Researcher: The target is a polymerase nucleotidyl transferase domain-containing protein from an unclassified Limnothrix, possibly just one domain of it. The site is a mostly helical surface with adjoining loops, and the binder is a nanobody.

Target sequence: MPPLPFDVDRLITLCQAHHVCKIGLFGSMARGEATDNSDIDLVVTFDRPTSLLACIALEQALAAALDRPVDLLTEGAISPYLRNDILSELKIIYDANQDSQKLDFVNHEKIQ

Starting nanobody: EVQLVESGGGLVQAGGSLRLSCVASGILVRDNSLAWYRQPPGNERDWVATIYKDGTVYADSVKGRFTVSRDNAKNTLYLQMNSLEPEDTATYYCWDIDTEIWGQGTLVTVSS

Co-folded model of the target and the binder:
Amino acid sequence: MPPLPFDVDRLITLCQAHHVCKIGLFGSMARGEATDNSDIDLVVTFDRPTSLLACIALEQALAAALDRPVDLLTEGAISPYLRNDILSELKIIYDANQDSQKLDFVNHEKIQ
Amino acid sequence: EVQLVESGGGLVQAGGSLRLSCVASGILVRDNSLAWYRQPPGNERDWVATIYKDGTVYADSVKGRFTVSRDNAKNTLYLQMNSLEPEDTATYYCWDIDTEIWGQGTLVTVSS
């Protein structure tokens, strides 16, 4: 995966504070087609029931912290018509149930 | 039981300053990420800022004018508001990410 044009560690830290246990990237950034104005398109899984307001709070905080628009979806919010397309291009960048640090970016396993 | 109690609101002239307090019980402000929101009269609640373990993220409309801080000894979150404008008139709420509990709010009125 090409280097991402935003602070991935910052993204993960803020999401963790909002009880996110899994982060997937999709859209132009997952496809390596990002431009200077590309949105960050995310599918997240929370480790607890989470209100719509709490999801919006995370989306707003991420957009401010990363200085670009963020579209935040949960799996339940994915349109059935787009679900296969989104999931097929999804790049997991954090998963609390695995050694989540640098999963996709250090998947060469040279360090571990 | 988690409770958040805001105070410090009042009437202030444009250009003035005001410090709001959010006193927590049932959680430790030191250990939690908390947010400030505001609800202008007749409008929806707007995100103002969220304080995380490693820093605070601010909405663009308040950057440089508002500062969030913690007083761990008093278990209190503060919002320092400087250079107030009439558009800052709102009921200000604190909100706990973990429990999604709201305070009851404190009214700030900024007169021209």

Numbering runs sequentially along each chain, with no antibody scheme. How do the two meet?

Modeller: All structures and binding effects here are predictions, not measurements, and may be mistaken. The binder's CDR2 loop lies against two target helices, one bearing L14, A17 and H18, the other A61, A64 and A65. CDR3 reaches target H18, H19, S51, A54 and A57. From the binder's framework, W47 rests on target Q60, A61 and A64, and W102 on L53. This design is the first incumbent, the running best on which each variant is built and against which it is judged.

Researcher: What does I97R/D98G do in CDR3? Binder I97 sits against target H18, and D98 hydrogen-bonds to target H19.

Modeller: The modelled interface deteriorates sharply, and the variant cannot be placed reliably. A hydrophobic contact and an acidic hydrogen-bond partner are replaced together, so either mutation could be responsible.

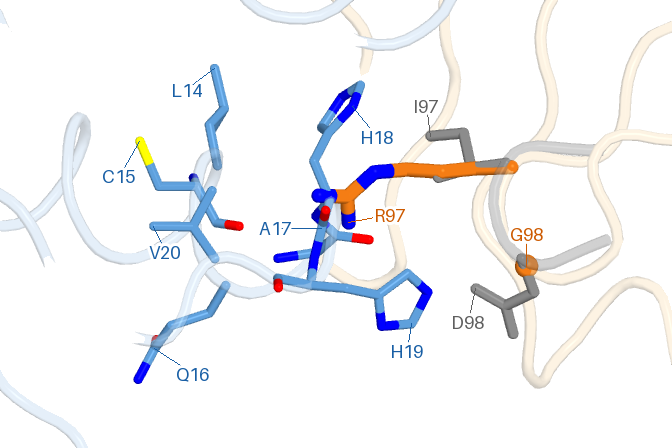
I97R/D98G overlaid on the earlier pose near target H18 and H19, with old side chains gray, new ones orange and target residues blue. Here and below, any dashes link polar atoms that lie close in one sampled model; the text counts only contacts that most of the models share.

Researcher: In CDR2, Y52 lies against target L14, A17 and H18 and hydrogen-bonds to H18. How does Y52H fare?

Modeller: It is far inferior by the score, with no dependable pose. Histidine is smaller and more polar than tyrosine, so it probably covers the leucine and alanine less well.

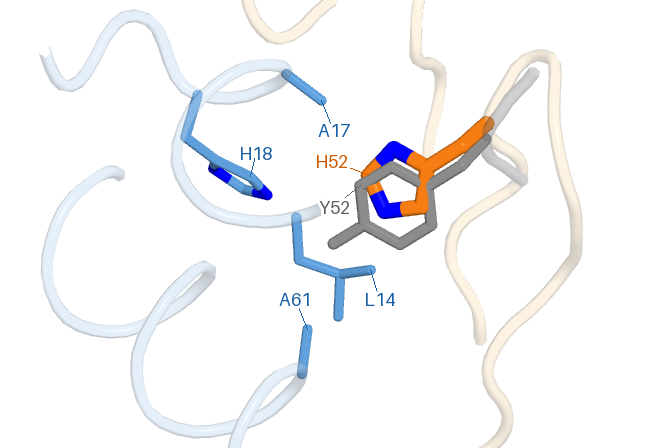
Y52H on the earlier pose, beside target L14, A17, H18 and A61.

Researcher: And Y58F? That CDR2 tyrosine only grazes target A64.

Modeller: The variant is about level with the incumbent, which stays. Phenylalanine grazes A64 just as lightly, suggesting that the tyrosine hydroxyl contributes little here.

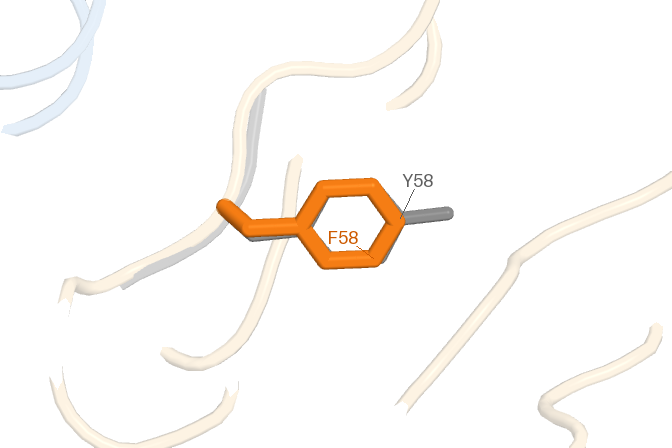
Y58F, with no target residue near enough to draw.

Researcher: S33D/Y52G changes a CDR1 serine that brushes target A17, along with the tyrosine on target L14, A17 and H18. What follows?

Modeller: A large deterioration of the modelled interface, leaving no trustworthy placement. Glycine removes the whole ring, and aspartate may bring an unpaired charge near a nonpolar patch. Their effects cannot be separated.

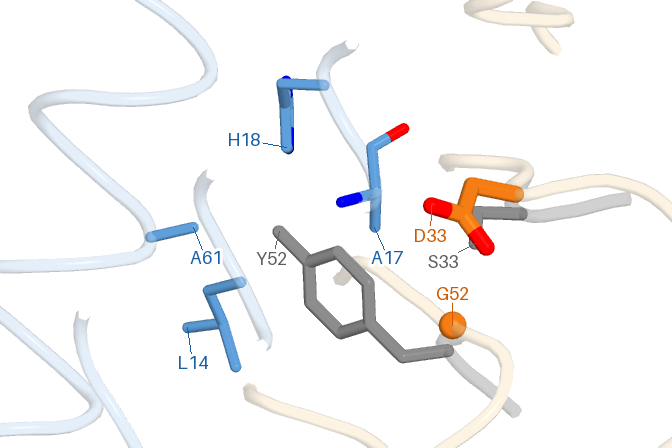
S33D/Y52G superposed on the earlier pose, with target L14, A17, H18 and A61.

Researcher: Binder D54, in CDR2, forms a salt bridge with target R10. What about D54M?

Modeller: The modelled interface improves, and D54M is carried forward in a new incumbent. The salt bridge is gone, and methionine rests against target T13. An exposed ion pair often gains little over contact with water, so a neutral side chain may be easier to accommodate here.

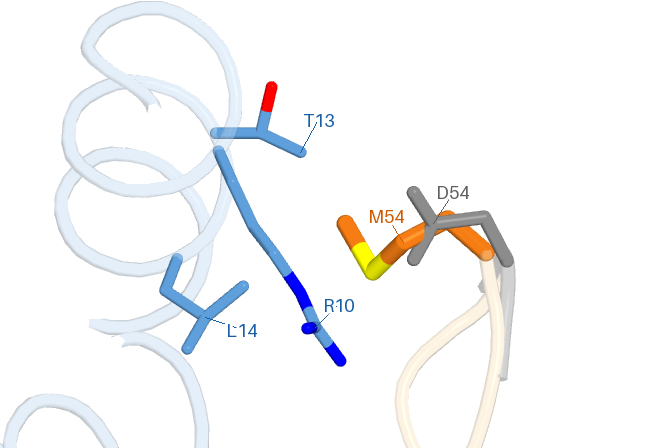
D54M with target R10, T13 and L14.

Researcher: With M54 in place, what does Y52H do? The tyrosine still contacts target L14, A17 and H18.

Modeller: Again the result is far inferior by the score, and its position on the target is uncertain. The nearby methionine apparently cannot compensate for a smaller, more polar ring.

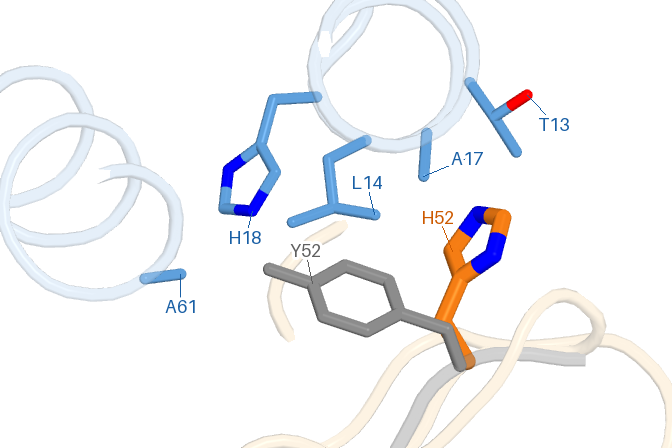
Y52H laid onto the earlier pose, near target T13, L14, A17 and H18.

Researcher: Consider Y52F/K53G. It removes the hydroxyl from the tyrosine that hydrogen-bonds to target H18, and replaces a neighbouring lysine with no consistent target contact.

Modeller: The modelled interface deteriorates greatly, and no convincing pose emerges. The hydroxyl could matter, or glycine could loosen CDR2. This pair does not show whether phenylalanine alone would be tolerated.

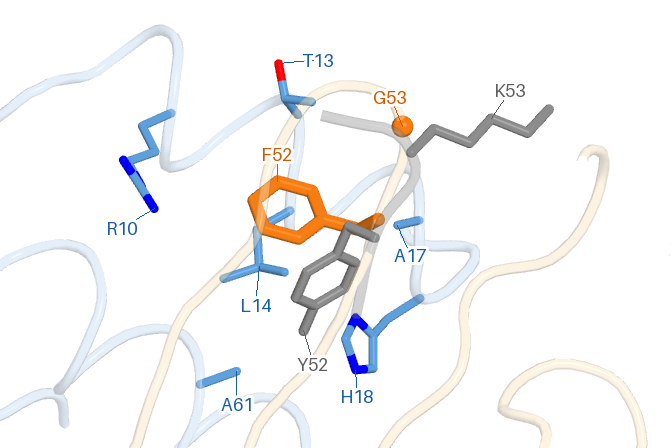
Y52F/K53G with target R10, T13, L14, A17, H18 and A61.

Researcher: What about Y52H/G55S? It alters the ring on target L14, A17 and H18, plus a CDR2 glycine that makes no lasting contact.

Modeller: By the score it is far inferior, with no reliable placement. Y52H does comparable damage alone, so the serine need not be at fault.

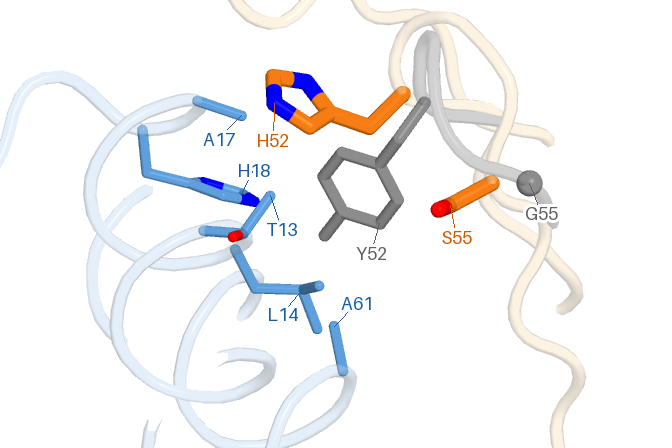
Y52H/G55S overlaid on the earlier pose, beside target T13, L14, A17 and H18.

Researcher: Y58R puts a charge where the binder's tyrosine lightly touches target A64. How does that compare?

Modeller: The modelled interface deteriorates severely, and the pose is unresolved. So faint a contact does not explain this. Since phenylalanine is tolerated, the ring may support the binder's local structure, or a positive charge may be unwelcome.

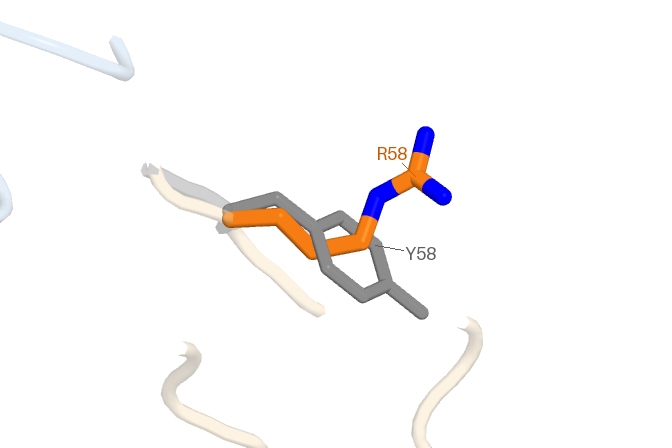
Y58R on the earlier pose, with no target residue within drawing distance.

Researcher: And G55S alone, at the glycine without a regular target partner?

Modeller: It is essentially unchanged by the score and is not kept. Serine skims target R10 and L14, while binder M54 loses its packing against target T13. These changes may offset each other, or that methionine contact may be worth little.

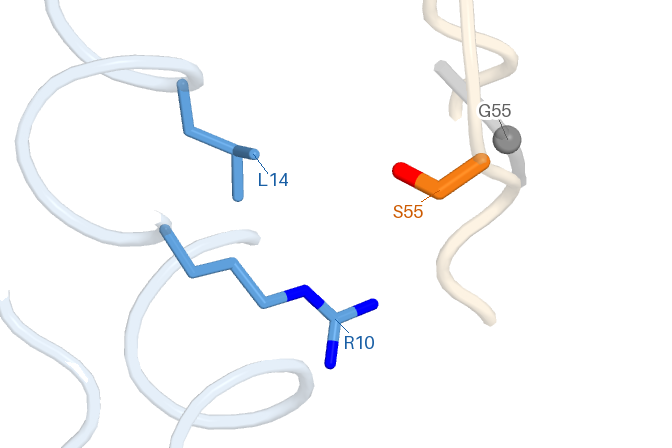
G55S beside target R10 and L14.

Researcher: R30S/G55S adds a CDR1 mutation. Neither original residue contacts the target consistently. What happens?

Modeller: The modelled interface holds roughly steady, and the incumbent remains. Binder S30 finds no stable partner, S55 brushes target R10, and M54 again leaves target T13. The arginine at binder position 30 seems dispensable in this setting.

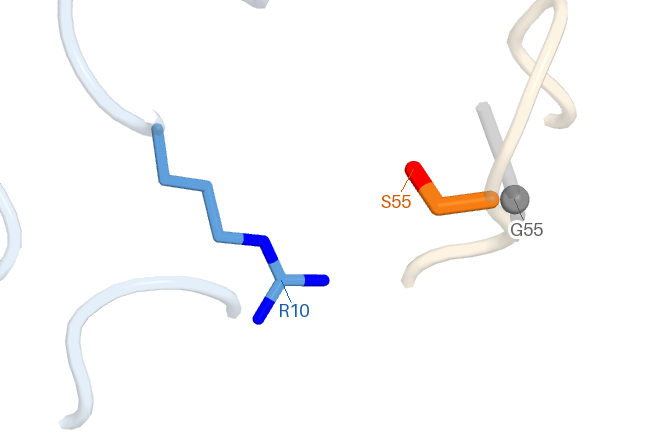
The G55S mutation beside target R10.

Researcher: Back in CDR3, what does I97Q do to the isoleucine's contact with target H18?

Modeller: The variant is far inferior by the score. The binder adopts a different pose, in which glutamine only just reaches target P3. A branched hydrophobic side chain against the H18 ring probably helps locate CDR3 in a way that a flexible amide cannot.

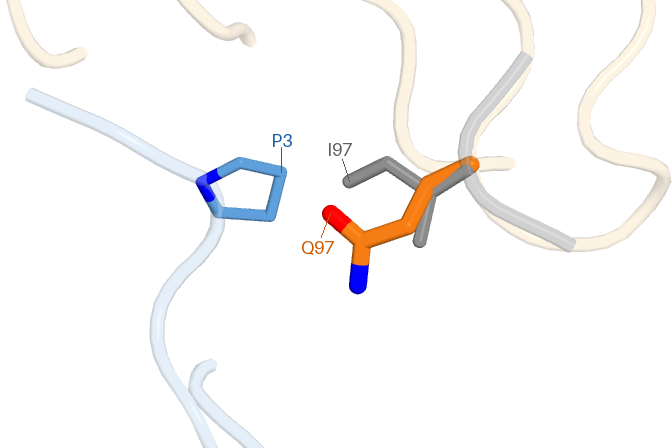
I97Q near target P3, with the old binder laid onto the new pose.

Researcher: How does K53G behave alone, given that the lysine has no persistent target contact?

Modeller: The modelled interface deteriorates markedly. Glycine has no such contact either, so the contacts offer no explanation. Extra backbone freedom might unsettle the loop that presents Y52. This mutation could also account for the Y52F/K53G result, which therefore is no evidence that the hydroxyl is essential.

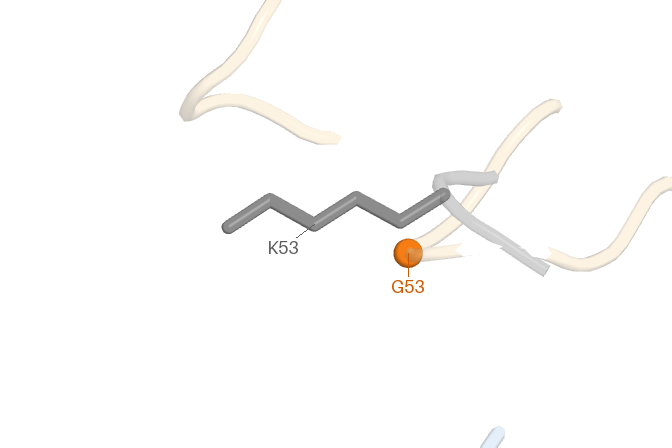
K53G, with no target residue close enough to show.

Researcher: R30S/Y52H pairs the CDR1 arginine, which lacks a steady partner, with the tyrosine on target L14, A17 and H18. What is the outcome?

Modeller: It is much inferior to the incumbent by the score, and cannot be positioned with confidence. Histidine is the likely cause, since every variant carrying it fares similarly, whereas R30S is tolerated alongside G55S.

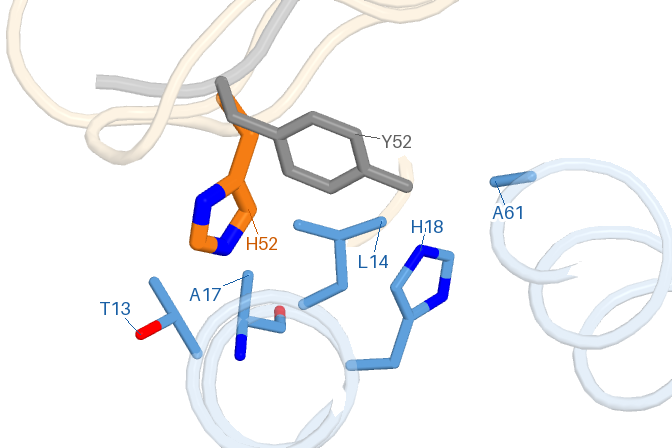
The Y52H mutation on the earlier pose, among target T13, L14, A17, H18 and A61.

Researcher: What if Y52R puts a long side chain on that same patch of target L14, A17 and H18?

Modeller: The modelled interface deteriorates steeply, with no credible pose. Length alone seems insufficient: arginine lacks the aromatic ring, and burying its charge against leucine and alanine is probably costly.

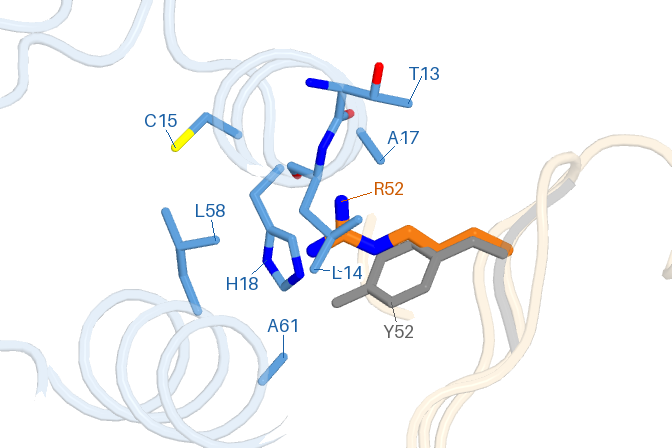
Y52R superposed on the earlier pose, with target residues including L14, A17, H18 and L58.

Researcher: And Y52W/V57L? In the incumbent, Y52 contacts target L14, A17 and H18, while V57, also in CDR2, lies on target A64 and A65.

Modeller: This variant is superior by the score and becomes the incumbent. The pose shifts: W52 lies along target T13, Q16 and A17 without the hydrogen bond to H18, and L57 sits on that same helix at T13 and L14. Binder S33 gains a hydrogen bond to the backbone of target A17, and framework Y37 both packs against target A57 and hydrogen-bonds to its backbone. Binder W47 loses target Q60, and M54 loses T13. The two larger hydrophobic side chains plausibly settle the binder into a better fit, but neither can be credited alone.

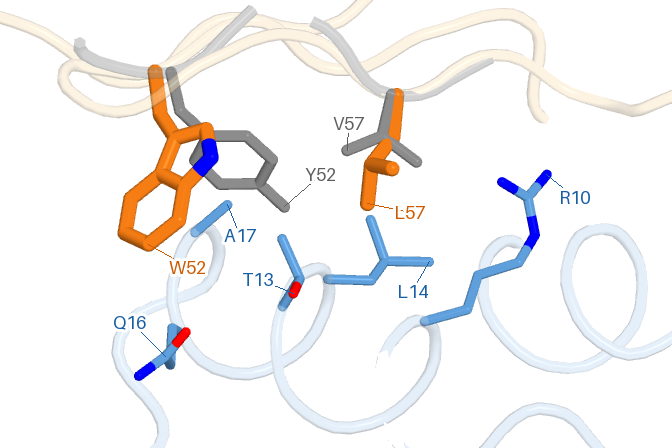
Y52W/V57L with target R10, T13, L14, Q16 and A17, the old binder laid onto the new pose.

Researcher: Which design is best overall?

Modeller: The one carrying Y52W/D54M/V57L. It is far superior to the start by the score, though confidence in its predicted interface is only moderate.

Final sequence: EVQLVESGGGLVQAGGSLRLSCVASGILVRDNSLAWYRQPPGNERDWVATIWKMGTLYADSVKGRFTVSRDNAKNTLYLQMNSLEPEDTATYYCWDIDTEIWGQGTLVTVSS

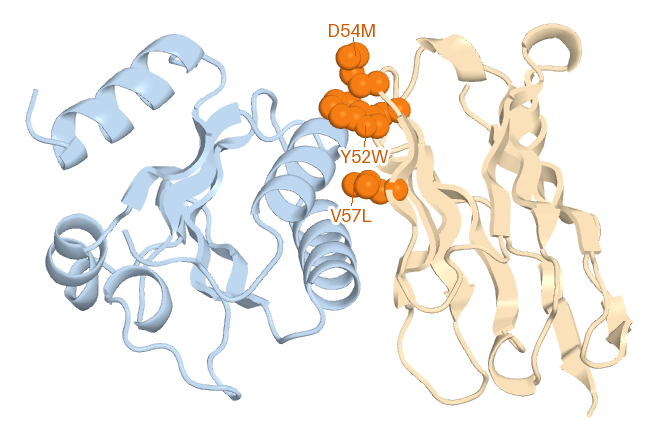
The whole final complex, with the target pale blue, the binder pale orange and side chains that differ from the start as orange spheres.

Researcher: What does this target want from a binder?

Modeller: The predictions favor hydrophobic cover for its two helices. That means a large aromatic residue at binder position 52, with tryptophan plus L57 the best combination seen, covering target T13, L14, Q16 and A17. Binder W47 covers target L14, A61, A64 and A65, W95 covers H18, A54 and A57, and nonpolar I97 rests on H18. At binder position 54, methionine is preferred to aspartate, although its contact with target T13 does not persist.

Polar contacts complete the final model. Binder S33 and Y37 hydrogen-bond to the target backbone, R45 to target Q60, D98 to H19 and E100 to S51. Target R10 takes a salt bridge from binder D60 and a hydrogen bond from the Y58 backbone. These bonds, like the roles of W47 and W95, are not tested individually.

The predictions argue against histidine or arginine at binder position 52, glutamine at 97, glycine at 53 and arginine at 58, as well as the pairs I97R/D98G and S33D/Y52G. They favor keeping K53 and an aromatic ring at 58, even though those side chains make little contact with the target.